The target is RutF, a flavin reductase (DIM6/NTAB) family NADH-FMN oxidoreductase from Geodermatophilaceae.

Target sequence: MPVSPAEFSAALRQYAAGVALLTVRDDIDDVGTTVTSVMSVSADPPLVAVGLTADGYPAEVLEAVGTCGLSVLAAGQAILASRFSSAGRPSARHLLEAVPWSRAPGSGAIVLDGGVVALDCRLDRLVPAGDHVLALLAVEAVPVLHEDAAPLLRLRGRYAPGSH

Starting minibinder sequence: LLREITVRPEQFGTVREYLRAFRAQVEQIERQNPGDEEMQDKYENFISVADYTLDEYSLYTDKEVVDYLDFVRDIINTHLRR

The two are predicted to dock like this:
């Protein structure tokens, strides 16, 4: 018998995760959402995976557009992570008015200049996974890399700074 | 009983003091409304971000904090008026 959703959440809250912003350029708008479900999958070919709520707008837009950015957040970006995880949030452009960002070279998606790393990605496939989809992303470029930046972590429902 | 977030930035000498006072009001509102299932996660998330921001304040600008608190105030006060 599977565990309850409550037991599952309590257990998985103990797993420390990095924090990233998934961004999709949708014609005249930019969609962004905070994710903690990022996994390195393969170096050759270069693949990462991201879990997204199955019936959420970000997953819908990513499927339609087929490309995205993935910006790994630095220790000083917890407020940004919080704003991009909130329901009813403004567009990504409004949330990023005072934050340095640029267009990823292939996807044109927003990537953050000041985080830890930003990936420019193409959607390889979506895999249904219960109440989520798993987005398998081919990494086409690494437009931002700050090797000495302290990452932002999520652990036990809280943000914490990572070390170098 | 707090019926809304009432602190404003001009009442404090620093934005850090404002953040601390804002956080204290959210904690009080959370305690006053233990059955508010819709908002429970939102209160906890804000308190967590506020505590982290206070501990690591040199990583943030005053403007970024004030803008965030305006955003949070709108969410909380709109909810409490229902």
């Amino acid at each position: 018998m599977p565990v309850s959703p409550a037991e599952f959440s309590a257990a998985l809250r103990q797993y420390a995760a990095g924090v990233a912003l998934l961004t999709v350029r949708d014609d005249i708008d930019d969609v962004g959402t905070t994710v903690t479900s990022v996994m390195s999958v393969s170096a050759d070919p270069p693949l990462v995976a991201v879990g997204l709520t199955a019936d959420g707008y970000p997953a819908e837009v990513l499927e339609a557009v087929g490309t995205c950015g993935l910006s790994v957040l630095a220790a000083g970006q917890a407020i940004l992570a919080s704003r991009f995880s909130s329901a009813g949030r403004p567009s990504a452009r409004h949330l990023l008015e005072a934050v340095p960002w640029s267009r990823a070279p292939g996807s044109g998606a927003i990537v953050l200049d000041g985080g830890v790393v930003a990936l420019d990605c193409r959607l390889d496939r979506l895999v249904p996974a219960g109440d989520h989809v798993l987005a398998l992303l081919a990494v086409e470029a690494v437009p931002v890399l700050h090797e000495d930046a302290a990452p932002l972590l999520r652990l036990r429902g809280r943000y914490a700074p990572g070390s170098h | 009983l707090l019926r809304e977030i009432t602190v404003r930035p001009e009442q404090f000498g620093t934005v850090r003091e404002y953040l601390r006072a804002f956080r204290a009001q959210v904690e009080q509102i959370e305690r006053q409304n233990p059955g508010d299932e819709e908002m429970q996660d939102k209160y906890e998330n804000f308190i967590s971000v506020a505590d982290y921001t206070l501990d690591e304040y040199s990583l943030y600008t005053d403007k970024e904090v004030v803008d965030y608190l305006d955003f949070v105030r709108d969410i909380i006060n709109t909810h409490l008026r229902r």

All structures and outcomes described here are computed, and none is measured in an experiment.

## Candidate 1

Problem: How does E56Q+V65I, in the binder's second and third helices, compare with the starting design?

Solution: It is expected to be a stronger binder and becomes the reference. E56 only grazes target P161, whereas Q56 rests against it. A neutral amide may suit the nonpolar proline ring better than a charged carboxylate does. Binder position 65 stays at the fringe of target I79 with either side chain. The substitutions arrive together, so neither can take sole credit.

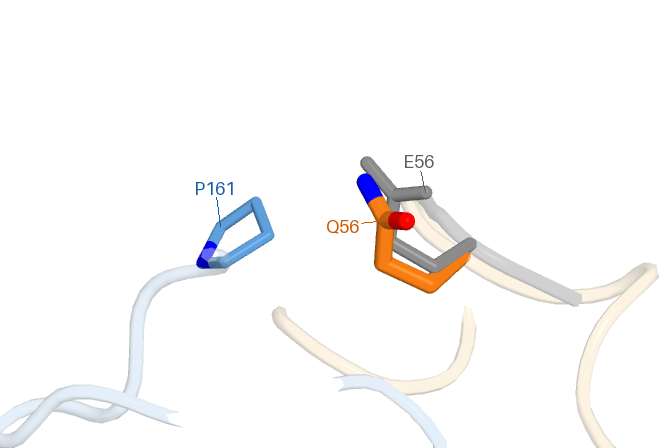
E56Q beside target P161, with the old side chain in gray, the new one in orange and the target in blue. Dashes in these pictures mark polar contacts in a single prediction; the text goes by what most predictions agree on, which may be fewer bonds.

## Candidate 2

Problem: What follows from Y52L, in the binder's second helix?

Solution: Predicted binding is about the same, and the reference stands. Y52 hydrogen-bonds to the backbone of target A75 and lies against A75, A78, L152, Y159, A160 and P161. Leucine keeps most of this largely nonpolar patch but gives up A75 and L152, while binder Q56 and L59 also lose contacts. New interactions may compensate, including a salt bridge from binder E44 to target R158 and a hydrogen bond from binder S48 to the backbone of target Y159.

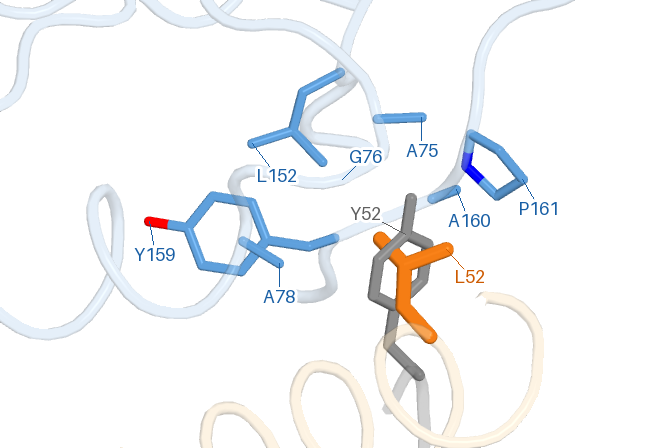
Y52L with target A75, A78, L152, Y159, A160 and P161.

## Candidate 3

Problem: How does the binder fare with Y60I+F71A, in a loop and the third helix?

Solution: This candidate is expected to be a weaker binder and is set aside. Y60 covers target G76 and I79 and hydrogen-bonds to the backbone of A78, but isoleucine retains only G76. F71 lies against target R83 and S86, whereas alanine scarcely reaches R83. Binder N45 and S48 also lose their contacts with target R154 and R158, respectively. Removing both aromatic rings probably costs useful packing, though their shares cannot be separated here.

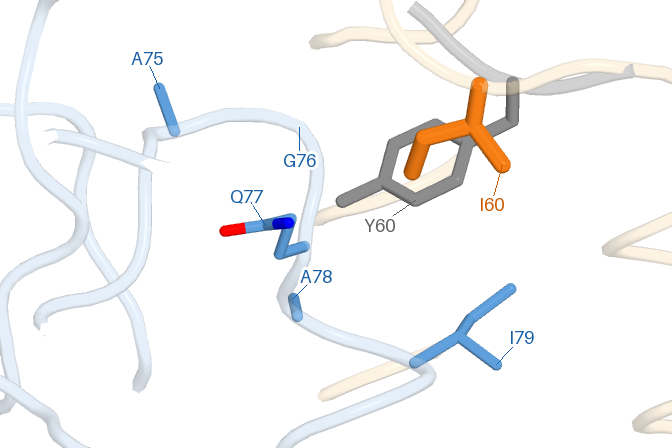
Y60I with the target stretch from A75 to I79.

## Candidate 4

Problem: What does V49G do in the binder's second helix?

Solution: A much weaker binder is expected, so valine stays. In the reference, V49 nestles among target I79, S82 and Y159. With glycine, the binder cannot be placed reliably on the target. Losing the side chain probably leaves a gap between nonpolar surfaces, and glycine's flexibility may also unsettle the helix.

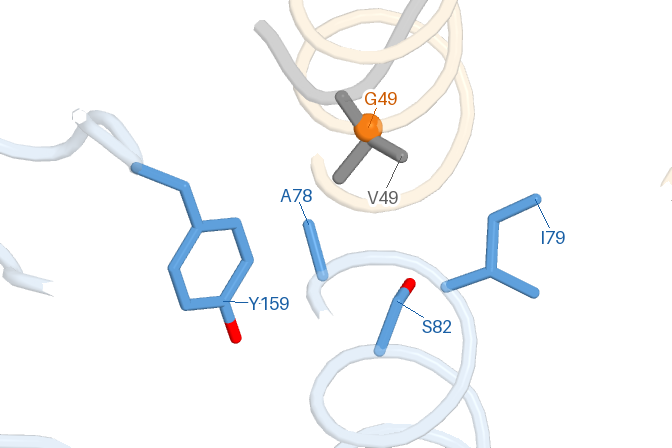
V49G with target A78, I79, S82 and Y159.

## Candidate 5

Problem: How does S48G+Y68I, in the second and third helices, compare with the reference?

Solution: The pair is expected to give a far weaker binder and is not kept. S48 normally touches target R158, while Y68 spans target I79, S82 and R83 and hydrogen-bonds to S82. The candidate has no dependable binding geometry to inspect. Isoleucine lacks tyrosine's reach and hydroxyl, and glycine tends to destabilize helices, so either substitution could be responsible.

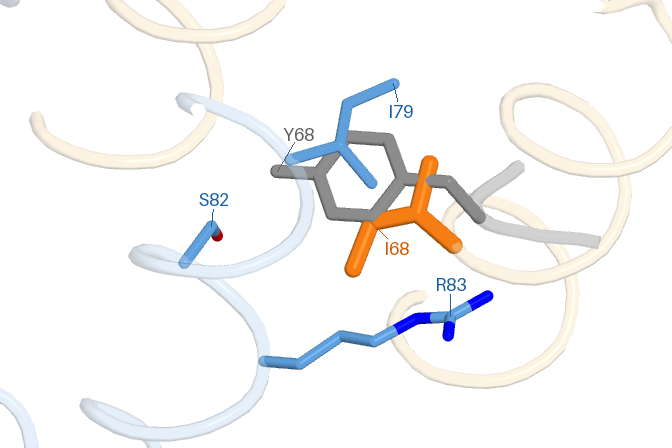
Y68I with target I79, S82 and R83.

## Candidate 6

Problem: What is the effect of adding a hydroxyl through F71Y?

Solution: The candidate is expected to be a comparable binder, and F71 remains. The ring still leans on target R83, and packing against target S86 gives way to a hydrogen bond with it. Elsewhere, binder N45 loses its bond to target R154, and binder S48 leaves target R158. Either ring appears to suit the arginine, with no net benefit from the hydroxyl.

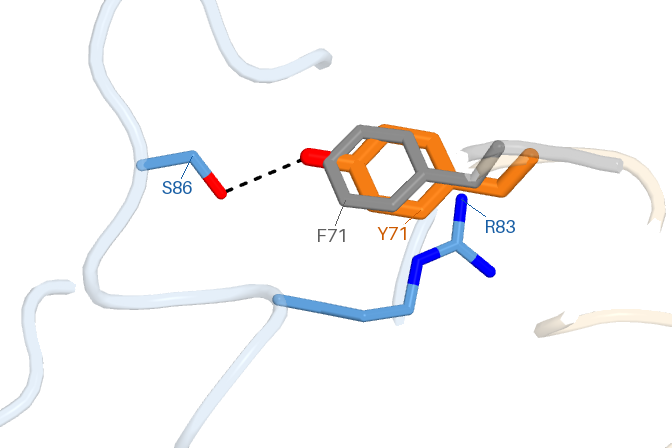
F71Y with target R83 and S86.

## Candidate 7

Problem: Where does N45R+Y68A, in the second and third helices, leave the design?

Solution: It is expected to be a much weaker binder, and the reference is unchanged. In the reference, N45 hydrogen-bonds to target S82 and R154, and Y68 also bonds to S82. The candidate's placement is too uncertain to assign new contacts. Arginine would bring bulk and positive charge close to target R154, while alanine would uncover target I79 and R83. Both are plausible causes.

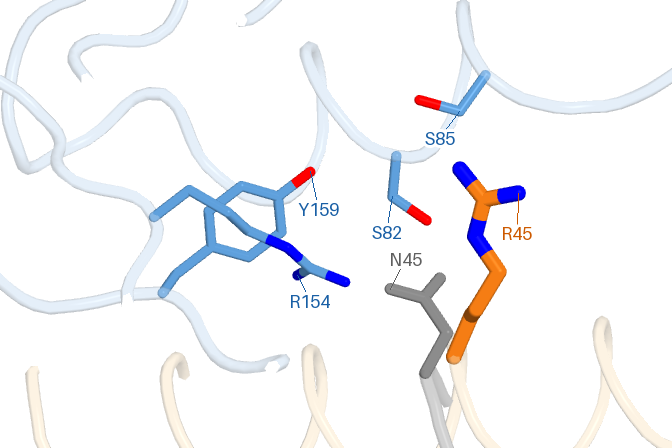
N45R with target S82, S85, R154 and Y159.

## Candidate 8

Problem: What happens when S48A removes a hydroxyl from the second helix?

Solution: The result is expected to be a stronger binder, and it becomes the reference, carrying E56Q+V65I with it. S48 touches target R158, whereas A48 sits against target Y159. Binder E44 gains a salt bridge to target R13, binder N45 a hydrogen bond to target Y159, and binder F71 a contact with target A87. Alanine favors helices and offers a methyl group to the aromatic ring, which may seat the whole binding face better.

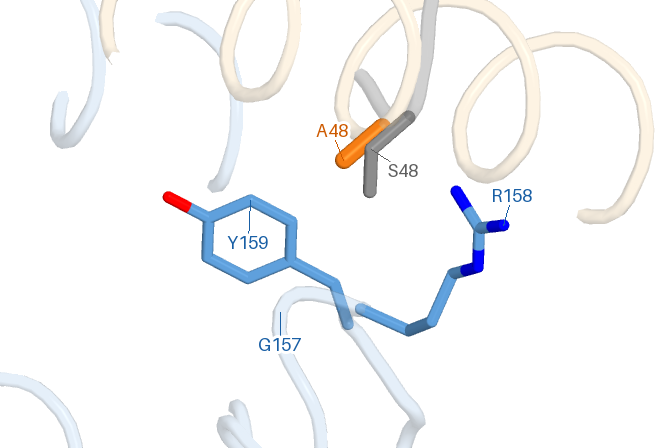
S48A with target G157, R158 and Y159.

## Candidate 9

Problem: How does shortening two side chains of the second helix, V49A+Q56N, play out?

Solution: A weaker binder is expected, and neither substitution is kept. V49 fits against target I79 and Y159, but alanine only skims A78, S82 and Y159. Q56 reaches target P161, while asparagine makes no lasting contact. Binder N45 also loses its hydrogen bonds to target S82 and Y159, and binder L59 leaves target A75. The shorter side chains seem unable to bridge the gap to the target.

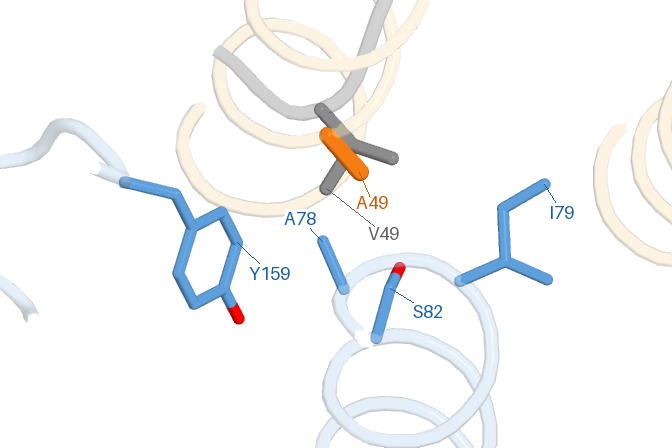
V49A with target A78, I79, S82 and Y159.

## Candidate 10

Problem: What comes of Y60A+I75E, in the loop and the third helix?

Solution: Expected binding is essentially unchanged, so the reference stays. Alanine gives up Y60's packing and its hydrogen bond to the backbone of target A78, keeping just a faint contact with target I79. Binder position 75 remains marginal to target S86, and binder F71 loses target A87. The contacts do not explain why these losses are tolerated. Y60 may be dispensable, which would point to F71A in candidate 3, but I75E could be masking a cost.

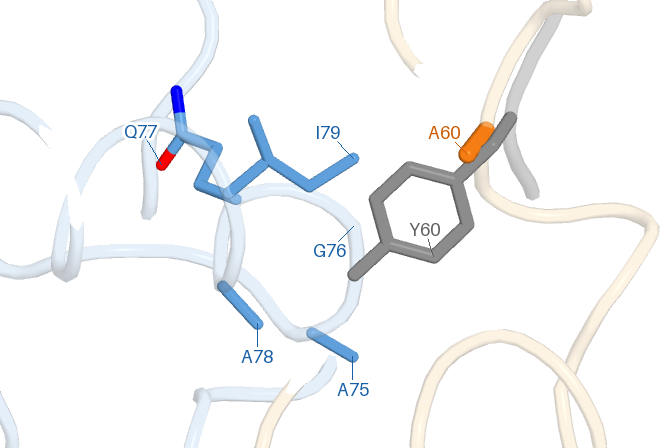
Y60A with the target stretch from A75 to I79.

## Candidate 11

Problem: What does the smaller, polar side chain of Y52N do?

Solution: It is expected to be a similar binder, and Y52 is retained. Asparagine keeps target A78 and Y159 but loses the rest of tyrosine's patch, including the hydrogen bond to the backbone of A75. Binder V49 picks up target A78, while binder F71 loses target A87. Together with Y52L, this suggests that tyrosine's broad footprint contributes less than its size implies.

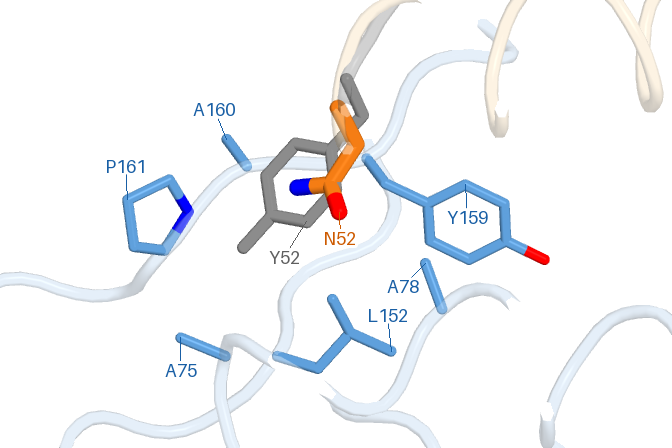
Y52N with target A75, A78, L152, Y159, A160 and P161.

## Candidate 12

Problem: How does the charge reversal E64K, in the third helix, affect the design?

Solution: This candidate is expected to be a far weaker binder and is dropped. E64 rests against target I79, whereas lysine finds no stable partner. The salt bridge from binder E44 to target R13 disappears, as does the contact between binder F71 and target A87. The local packing loss seems small for such an effect. Charge may matter more, since this face of the target presents R13, R83, R154 and R158.

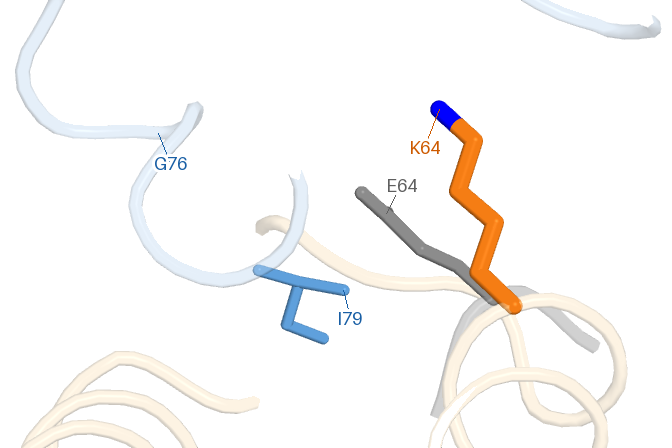
E64K with target G76 and I79.

## Candidate 13

Problem: What results from A48S+V49A, at adjacent positions in the second helix?

Solution: A much weaker binder is expected, and the reference holds. S48 trades packing against target Y159 for hydrogen bonds to the backbone of G157 and Y159, and binder N45 gains bonds to target S86 and the backbone of S82. However, A49 keeps only target Y159 and loses I79, while binder E44 and Q56 let go of target R13 and P161. The added polar contacts apparently cannot replace nonpolar fit, consistent with candidates 4, 8 and 9.

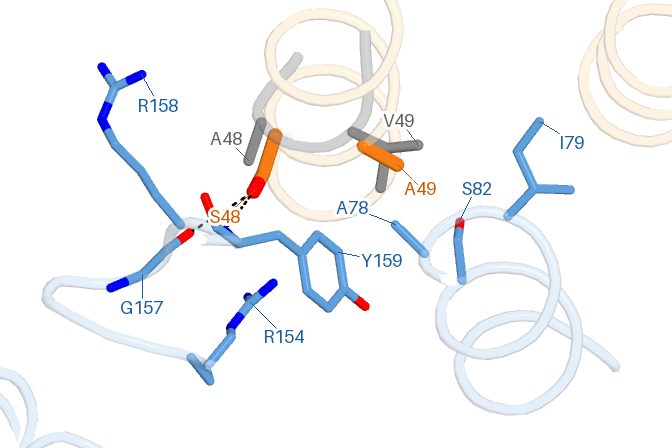
A48S+V49A with target A78, I79, S82, R154, G157, R158 and Y159.

## Candidate 14

Problem: How does replacing two binder tyrosines through Y52W+Y68I turn out?

Solution: The design is expected to be a far weaker binder and is not carried forward. No trustworthy arrangement of the complex emerges. Tryptophan may crowd the target patch around A78 and Y159, where smaller residues are tolerated. Isoleucine removes Y68's hydrogen bond to target S82. Every candidate lacking Y68 fares very poorly, which implicates that tyrosine, although each also carries another substitution.

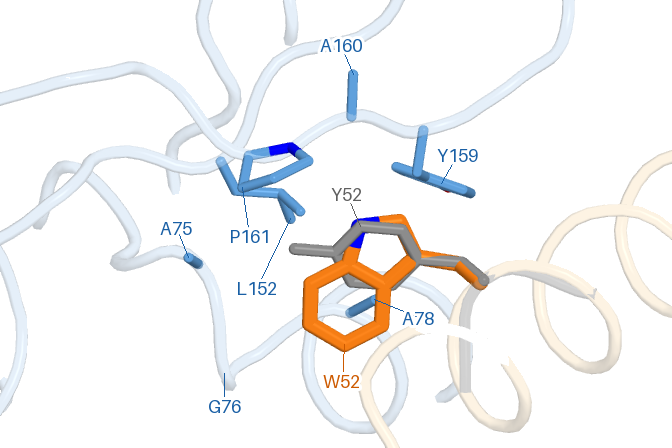
Y52W, overlaid on the reference's pose, with target A75, A78, L152, Y159, A160 and P161.

## Candidate 15

Problem: What does N45K+E64I, in the second and third helices, bring?

Solution: It is expected to be a much weaker binder, leaving the reference in place. Lysine forfeits N45's hydrogen bonds to target S82 and Y159 and only brushes R154. I64 preserves the contact with target I79 but removes a negative charge. Binder Q56 and F71 lose target P161 and A87, respectively. Both substitutions make the binder more positive, which may be unfavorable opposite the target's arginines, though neither is tested alone.

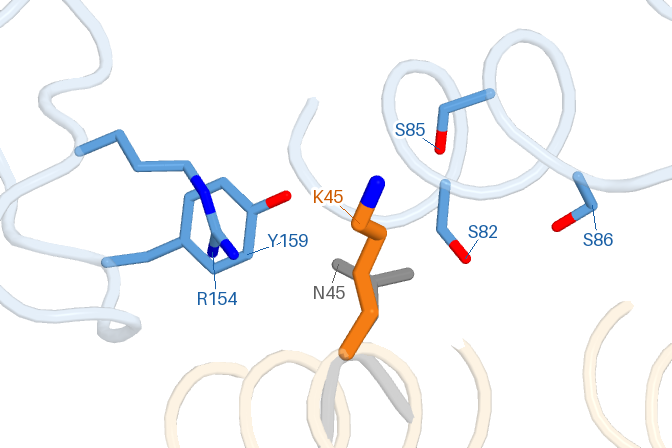
N45K with target S82, S85, S86, R154 and Y159.

## What this target wants

The best design is candidate 8, which carries S48A+E56Q+V65I. It is expected to be a much stronger binder than the starting design, and its interface is predicted with confidence.

Final sequence: LLREITVRPEQFGTVREYLRAFRAQVEQIERQNPGDEEMQDKYENFIAVADYTLDQYSLYTDKEIVDYLDFVRDIINTHLRR

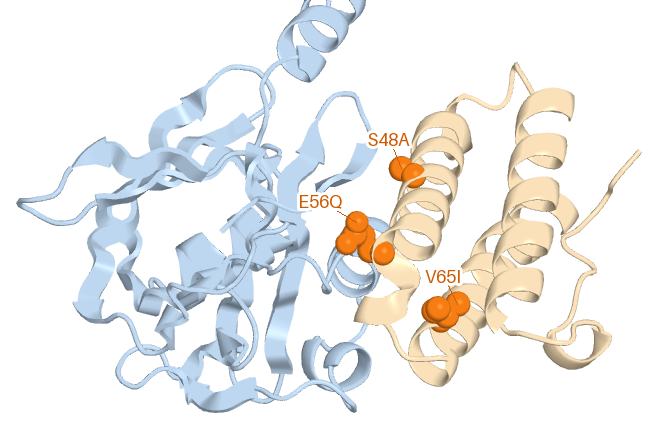
The whole final complex, with the target in pale blue, the binder in pale orange and side chains that differ from the start as orange spheres.

The predictions favor close nonpolar packing from the binder's second helix, with alanine at 48 against target Y159 and valine at 49 between target I79 and Y159. They also favor keeping binder N45 and Y68 as hydrogen-bond partners for target S82, an aromatic ring at binder position 71 against target R83, and Q56 reaching target P161, although this support comes largely from paired substitutions. Glutamate is preferred to lysine at binder position 64, and binder E44 pairs with target R13 in the best design.

Binder position 52 is more forgiving, accepting leucine or asparagine, and position 60 tolerates alanine alongside I75E. The predictions argue against shrinking V49, replacing Y68 with an aliphatic residue, or adding positive charge at 45 or 64 opposite this arginine-rich surface.